# Reading a nanobody interface through its mutants

The target is an IS1 family transposase from Cyanophyceae, possibly just one domain of it.

Target sequence: MKCPHCGSEQSQKNGHRRGKQNYRCKNCSRQFIETYVHRGYSDDTRQICTRMYHSGLTLREIEGLTGISHSTIYNWAKQEGLLPNVPKENLTSDDSDSG

Starting nanobody (VHH), numbered sequentially along the chain: QVQLQESGGGTVQPGGSLKLSCSAAPEIFTDDSSVGWFRQAPGQEREFVAGIRWGSGSTYYADSVKGRFTISRDNAMNAVYLQMNSVKAEDTAVYYCAALRVDLRRFTEIALDYWGQGTQVTVSS

Folding the sequences together gives this model.
């Protein structure tokens, strides 16, 4: 996690603030909260998972490997146009992304 | 500066074997980490090869390498290996070690990805 104060990538967990993980920067000793994570995963994380799907892994296999739910991975693959034309009755039930 | 270090690349004949290694600092390979190998040939998209869930040891493979490659880990050495057997010309590529650390248990959803510099594997006929 990059420190918003000094740009260092060295930080340690330092409890919670308002339900979010708090960090202390190892370089500048300032504290900050992980606000970007509540919006979901990074583009790099998404790409890692969709490349796995493209290589033949099922959504459940990717879940087993990454720990990320197969519903999330399905939505990423759908948004990137990687899914075949699959009838909706064959899809697992997905809730709307509530974040 | 390098957080993941690959080694073991080189030239190998078709049908031969080669073993790649990837090592990292301890904070990179945790129970919530996924570690694996990607490869990229010139002018091609990067493709997934194999992965292992660090905590459970469960392994996963791309269709193109199933039955020929084996991924494994060594907790004591904090390392991941790719045993490449029955190699083919199509396996020629730069192989990158990659790690994804996702912490879902605390609803922080921190996802960190790490990449090595790559090691060349060349299958010469």
């Amino acid at each position: 996690m990059k420190c918003p104060h000094c740009g260092s990538e060295q930080s340690q967990k330092n409890g919670h603030r308002r339900g979010k993980q708090n960090y202390r920067c190892k370089n500048c000793s300032r504290q900050f909260i992980e606000t970007y994570v509540h919006r979901g995963y990074s583009d790099d994380t998404r790409q890692i998972c969709t490349r796995m799907y493209h290589s033949g892994l099922t959504l459940r296999e990717i879940e087993g490997l990454t720990g990320i739910s197969h519903s999330t991975i399905y939505n990423w693959a759908k948004q990137e146009g990687l899914l075949p034309n699959v009838p909706k009755e064959n899809l697992t039930s997905d809730d709307s992304d509530s974040g | 500066q390098v957080q993941l270090q690959e080694s073991g690349g080189g030239t190998v004949q078709p049908g031969g074997s080669l073993k790649l290694s990837c090592s990292a600092a301890p904070e990179i390979f945790t129970d919530d980490s996924s570690v694996g190998w990607f490869r990229q040939a010139p002018g091609q998209e990067r493709e997934f090869v194999a992965g292992i869930r660090w905590g459970s040891g469960s392994t996963y493979y791309a269709d193109s390498v199933k039955g020929r490659f084996t991924i494994s880990r060594d907790n004591a050495m904090n390392a991941v290996y790719l045993q490449m057997n029955s190699v083919k010309a199509e396996d020629t590529a730069v192989y990158y070690c990659a790690a994804l650390r996702v912490d879902l248990r605390r609803f922080t959803e921190i996802a960190l990805d790490y990449w090595g510099q790559g090691t060349q594997v060349t299958v010469s006929s």

Every statement about binding comes from a prediction, so structures and outcomes alike are computed rather than measured.

## 1. R53T and L112F

The bottom line on R53T with L112F is poorer predicted binding than the starting design, our first reference. In the reference, binder R53 in CDR2 lies against target L65 and hydrogen bonds to the backbone of L65 and T66. Threonine is much shorter and keeps no lasting contact. Position 112 in CDR3 has no stable partner as either leucine or phenylalanine, and the binder adopts a different pose.

The lost hydrogen bonds are a plausible cause, but this mutant cannot separate the two mutations. Neither is kept.

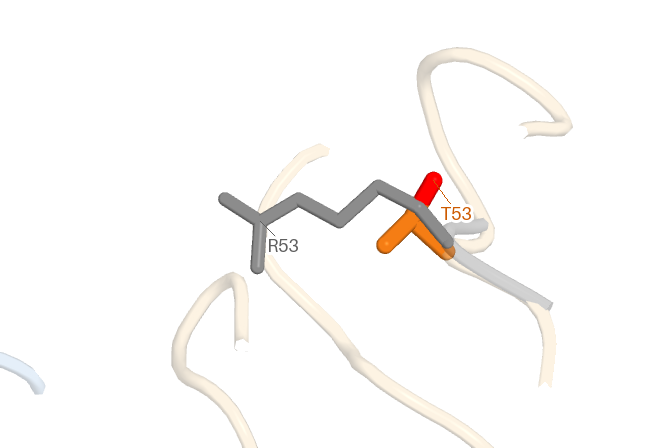
R53T with the old binder overlaid on the new pose and no target residue near enough to draw; close-ups show old side chains in gray, new ones in orange and target residues in blue. Each close-up shows one of several predicted models, with close polar atoms joined by dashes; the discussion ignores those that don't recur across predictions.

## 2. L112F

On its own, L112F probably leaves the binder holding the target less tightly. The CDR3 leucine has no lasting target contact to lose, yet the mutant cannot be placed reliably on the target. The contacts do not explain this, although a bulkier ring might disturb the loop. We keep L112, and note that R53T need not account for the whole of the previous loss.

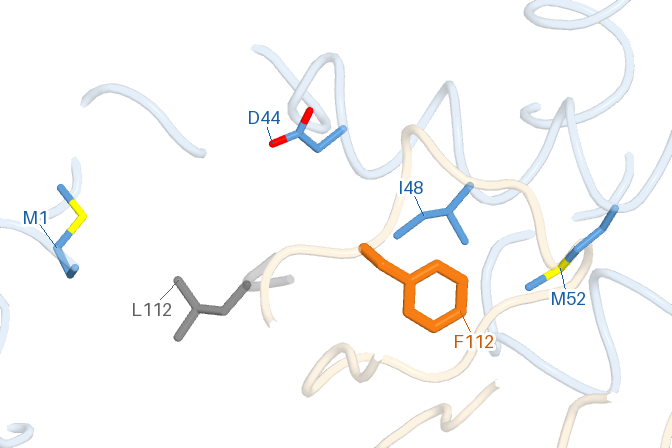
L112F overlaid on the reference pose, with target M1, D44, I48 and M52.

## 3. R106Q

Our calculations indicate that R106Q disfavors complex formation. The mutation removes a positive charge from a CDR3 position with no consistent target partner, and the mutant has no dependable pose. Again the contacts offer no explanation. R106 stays.

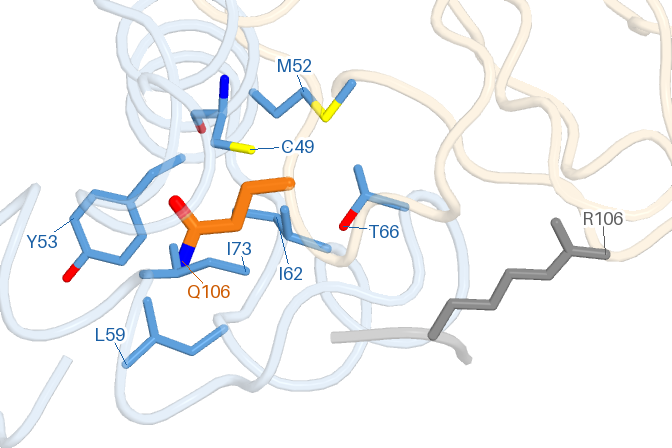
R106Q overlaid on the reference pose, with target residues including M52, Y53, L59 and I62.

## 4. L104V

Given L104V, the mutant is expected to fall far short of the reference in binding. Binder L104 in CDR3 only grazes target Y41 and G67, and with valine no reliable pose emerges. Such light contact hardly accounts for so large a loss. Valine is shorter and branches next to the backbone, so it may support the loop's shape less well. The mutation is dropped.

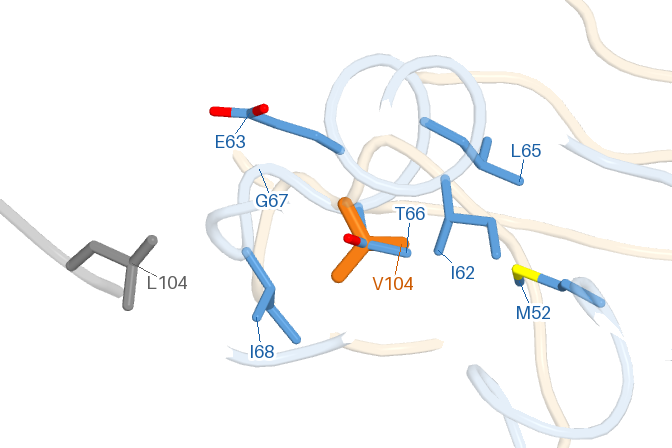
L104V overlaid on the reference pose, with target residues including L65, T66, G67 and I68.

## 5. S34E and T108V

If S34E and T108V are introduced, the predicted verdict is severe impairment. Binder S34 in CDR1 rests against target L65, while T108 in CDR3 just brushes target V37 and H38. The mutant yields no trustworthy pose.

Glutamate could put a charge beside a hydrophobic side chain, which is usually costly, and valine removes threonine's hydroxyl. Either might matter, and both are discarded.

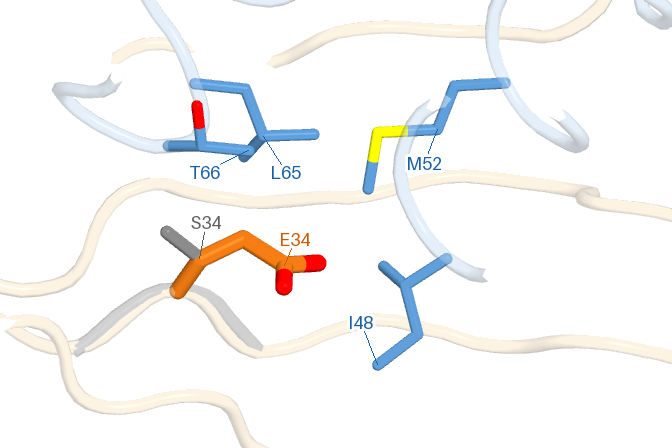
S34E overlaid on the reference pose, with target I48, M52, L65 and T66.

## 6. R106W and T108I

For R106W with T108I, the bottom line is much poorer predicted binding. Both mutations make CDR3 more hydrophobic, at one position with no lasting contact and another that only skims target V37 and H38. The model finds no convincing placement for the mutant.

Each position has now appeared in two weaker mutants, but T108 has not been changed alone, so its share is unknown. The reference stands.

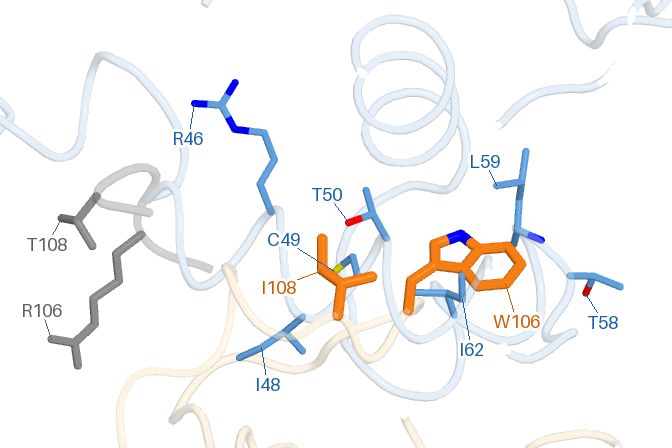
T108I and R106W overlaid on the reference pose, with target residues including R46, I48, C49 and L59.

## 7. S34M

S34M probably leaves the binder holding the target more tightly. Serine at this CDR1 position reaches only target L65, whereas methionine keeps that contact and extends to target M52.

A long, flexible, nonpolar side chain can adapt to the space between hydrophobic neighbors, and the extra buried surface is the likely benefit. This reading also fits the poor showing of the mutant carrying glutamate here. S34M becomes the reference.

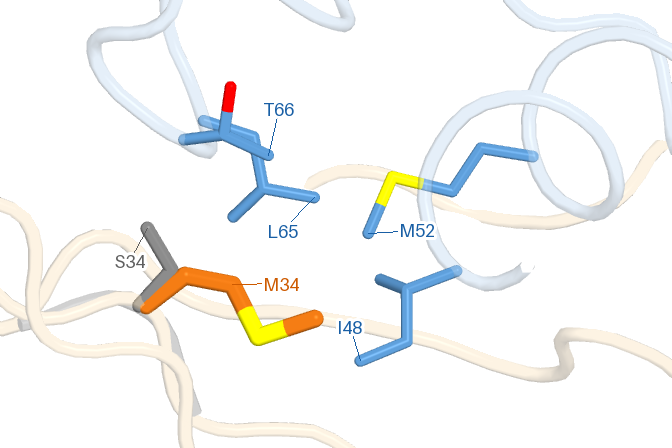
S34M with the old binder overlaid on the new pose, alongside target I48, M52, L65 and T66.

## 8. L100V

The calculations indicate that L100V works against complex formation. Binder L100 in CDR3 sits against target T45 and T66. Valine loses both and makes only glancing contact with target I48, while nearby binder V102 loses its contact with target I68.

Both side chains are hydrophobic, so the difference is probably one of reach and shape. We retain leucine.

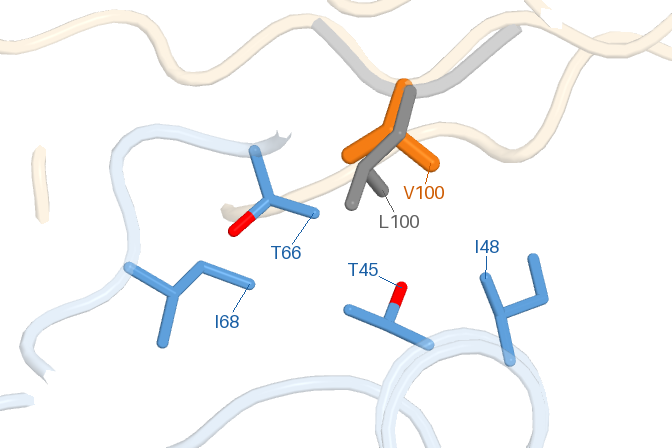
L100V with target T45, I48, T66 and I68.

## 9. G51S

With G51S, the mutant is expected to bind far less well than the reference. Binder G51 in CDR2 lightly touches target L65. Serine has no stable target contact, and the binder takes up a different pose.

Glycine has no side chain, so it may leave room that L65 or neighboring binder residues need. Even a small addition could crowd that space. G51 stays.

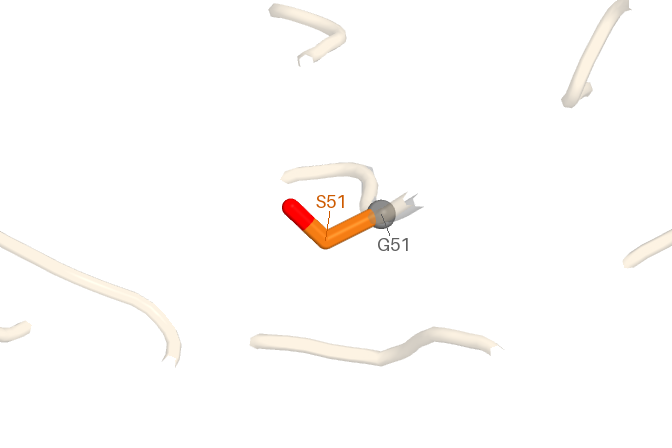
G51S with the old binder overlaid on the new pose, and no target residue near enough to draw.

## 10. L104F and A111N

Introduce L104F and A111N, both in CDR3, and the predicted verdict is impairment. Binder L104 has no lasting contact in the current reference, and phenylalanine adds only a faint one with target V37. Binder A111 nestles against target Y41 and T45, but asparagine retains only Y41. Elsewhere, binder D63 gains contact with target G56.

A larger, polar side chain may fit alanine's niche poorly, although the ring at 104 could also be responsible. Neither mutation is carried forward.

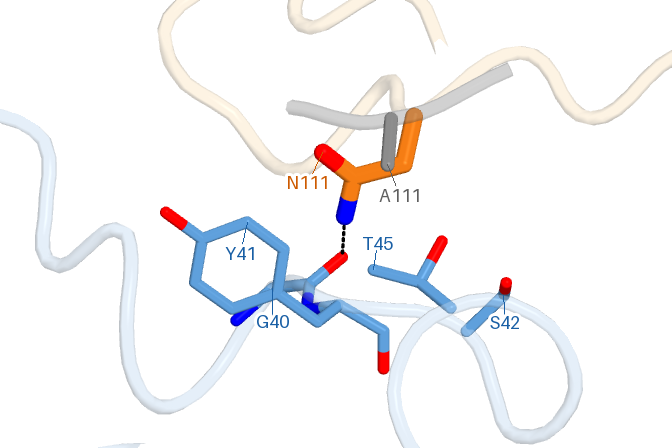
A111N with the old binder overlaid on the new pose, alongside target G40, Y41, S42 and T45.

## 11. D113N

The bottom line on D113N is improved predicted binding. Binder D113 in CDR3 hydrogen bonds to target S42, but its negative charge lies close to that of target D44. Asparagine keeps the S42 bond, adds hydrogen bonds to target D44 and T45, and lies against D44 and I48. Binder framework residue W115 also gains a hydrogen bond to D44.

The amide is nearly the same shape as the carboxylate, but it is neutral and can donate hydrogen bonds. It likely turns a repulsive neighbor into a partner. D113N joins S34M in the reference.

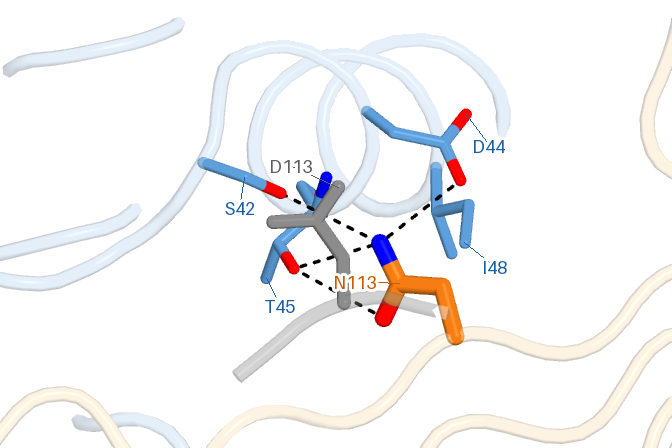
D113N with target S42, D44, T45 and I48.

## 12. F107V

F107V probably leaves the binder holding the target about as tightly as before. The CDR3 phenylalanine leans on target P4, whereas valine only grazes target R39. Losing the ring has little apparent cost, which suggests that the P4 contact contributes little in this reference. With no clear gain, F107 stays.

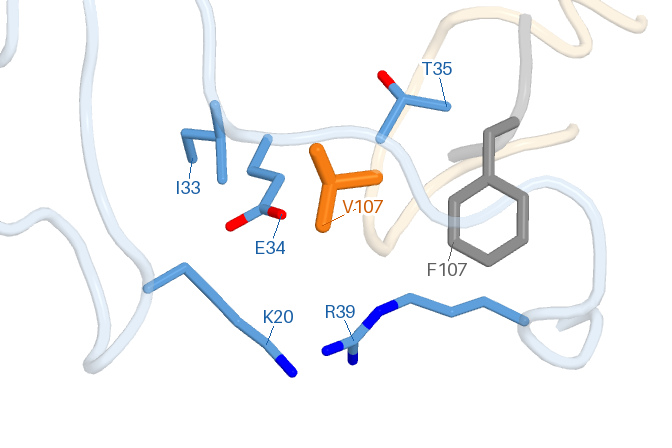
F107V with the old binder overlaid on the new pose, alongside target K20, I33, E34, T35 and R39.

## 13. Y60F

Our calculations indicate that Y60F is roughly neutral toward complex formation. Tyrosine and phenylalanine at this CDR2 position cover the same target residues: L57, E61, G64 and L65. The two differ only by a hydroxyl, so the ring appears to supply the useful contact. The reference is unchanged.

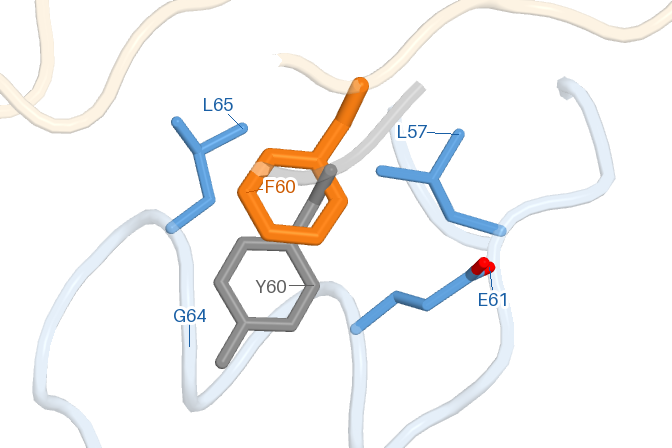
Y60F with target L57, E61, G64 and L65.

## 14. S58M and Y60H

Given S58M and Y60H, both in CDR2, the mutant is expected to surpass the reference in binding. Binder S58 has no lasting contact, but methionine reaches target G64. Histidine at 60 gives up G64 while staying against target L57, E61 and L65. Elsewhere, binder M34 gains target T66, binder E109 forms a salt bridge with target R39, and binder F48 loses target L65.

Glycine leaves its backbone exposed, and methionine may cover that spot well while the smaller ring holds the rest of the patch. Neither mutation is tested alone, so the credit belongs to the pair. Both enter the reference.

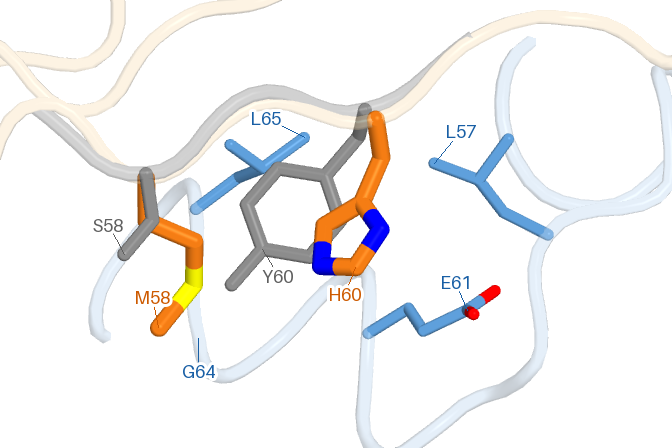
Y60H and S58M with the old binder overlaid on the new pose, alongside target L57, E61, G64 and L65.

## 15. R53Y

If R53Y is introduced, the predicted verdict is a large impairment. Tyrosine preserves this CDR2 position's contact with target L65 but loses the hydrogen bonds to the backbone of L65 and T66. Binder M34 also loses target T66, and binder L100 loses target T45. A backbone hydrogen bond gained between binder F48 and target S55 does not appear to compensate.

Arginine offers several hydrogen bond donors on a long, flexible arm, well suited to exposed backbone carbonyls. Both threonine and tyrosine lose these bonds, which suggests that R53 is an anchor. It stays.

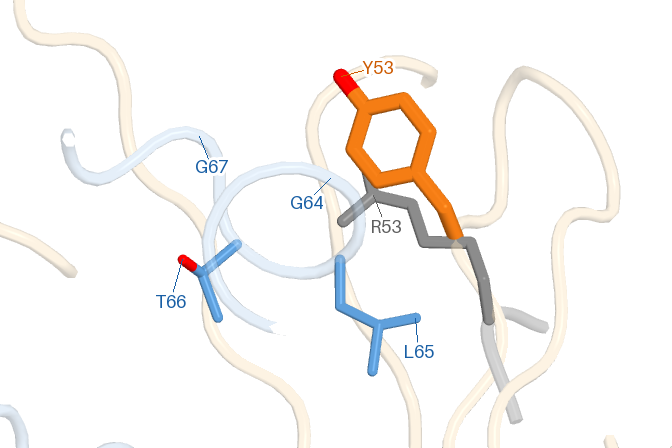
R53Y with target G64, L65, T66 and G67.

## 16. G51L

For G51L, the bottom line is much poorer predicted binding. The CDR2 glycine makes only slight contact with target L65, and the leucine mutant has no reliable pose. A small polar side chain and a larger hydrophobic one both fare badly here, pointing to a lack of space or a need for glycine's backbone flexibility. G51 is retained.

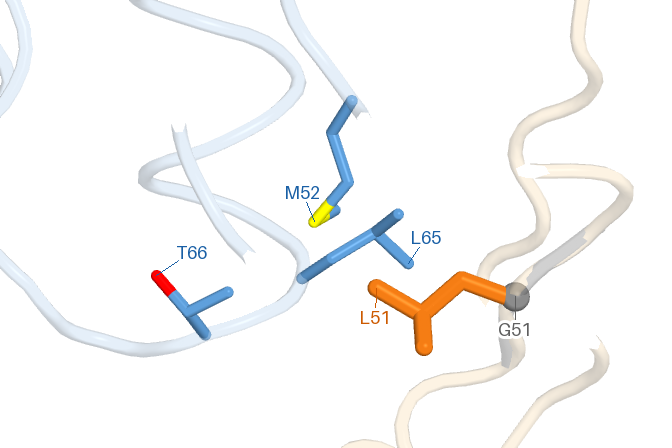
G51L overlaid on the reference pose, with target M52, L65 and T66.

## What this target wants from a binder

The best design overall carries S34M, S58M, Y60H and D113N. It is predicted to bind far better than the starting nanobody, and its interface is modelled with confidence.

Final sequence: QVQLQESGGGTVQPGGSLKLSCSAAPEIFTDDSMVGWFRQAPGQEREFVAGIRWGSGMTHYADSVKGRFTISRDNAMNAVYLQMNSVKAEDTAVYYCAALRVDLRRFTEIALNYWGQGTQVTVSS

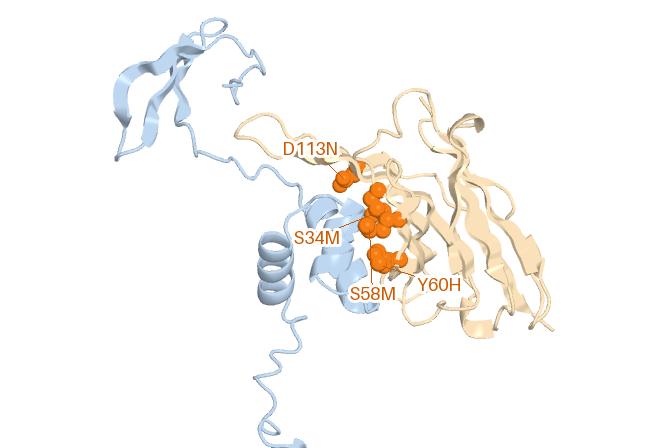
The final complex, with the target in pale blue, the binder in pale orange and side chains that differ from the start as orange spheres.

The predictions favor nonpolar cover for the target's helical surface. Binder M34 meets target M52, L65 and T66, and binder L100 spans target T45 and T66, with V102 beside target I68. The framework contributes too, though it is not mutated here: binder F38 and W115 contact target I48, and binder F48 lies against target M52, S55 and L57. In CDR2, all the rings tried at 60 cover target L57, E61 and L65, and histidine paired with M58 fares best.

Polar groups are favored where they have a matching partner. Arginine at binder 53 reaches the backbone of target L65 and T66, and a neutral amide at binder 113 suits target D44 and T45. The final model also pairs binder E45 with target R51 and binder D63 with the backbone of target S55. Binder F107 and E109 form backbone hydrogen bonds along the target loop around H38, and E109 makes a salt bridge to target R39, but these interactions are not tested directly.

The predictions argue against a negative charge beside target D44, a shorter side chain at binder 100, and replacing binder G51 or R53. They also favor leaving binder L104, R106 and L112 alone, since these CDR3 residues appear to matter despite having little direct contact with the target.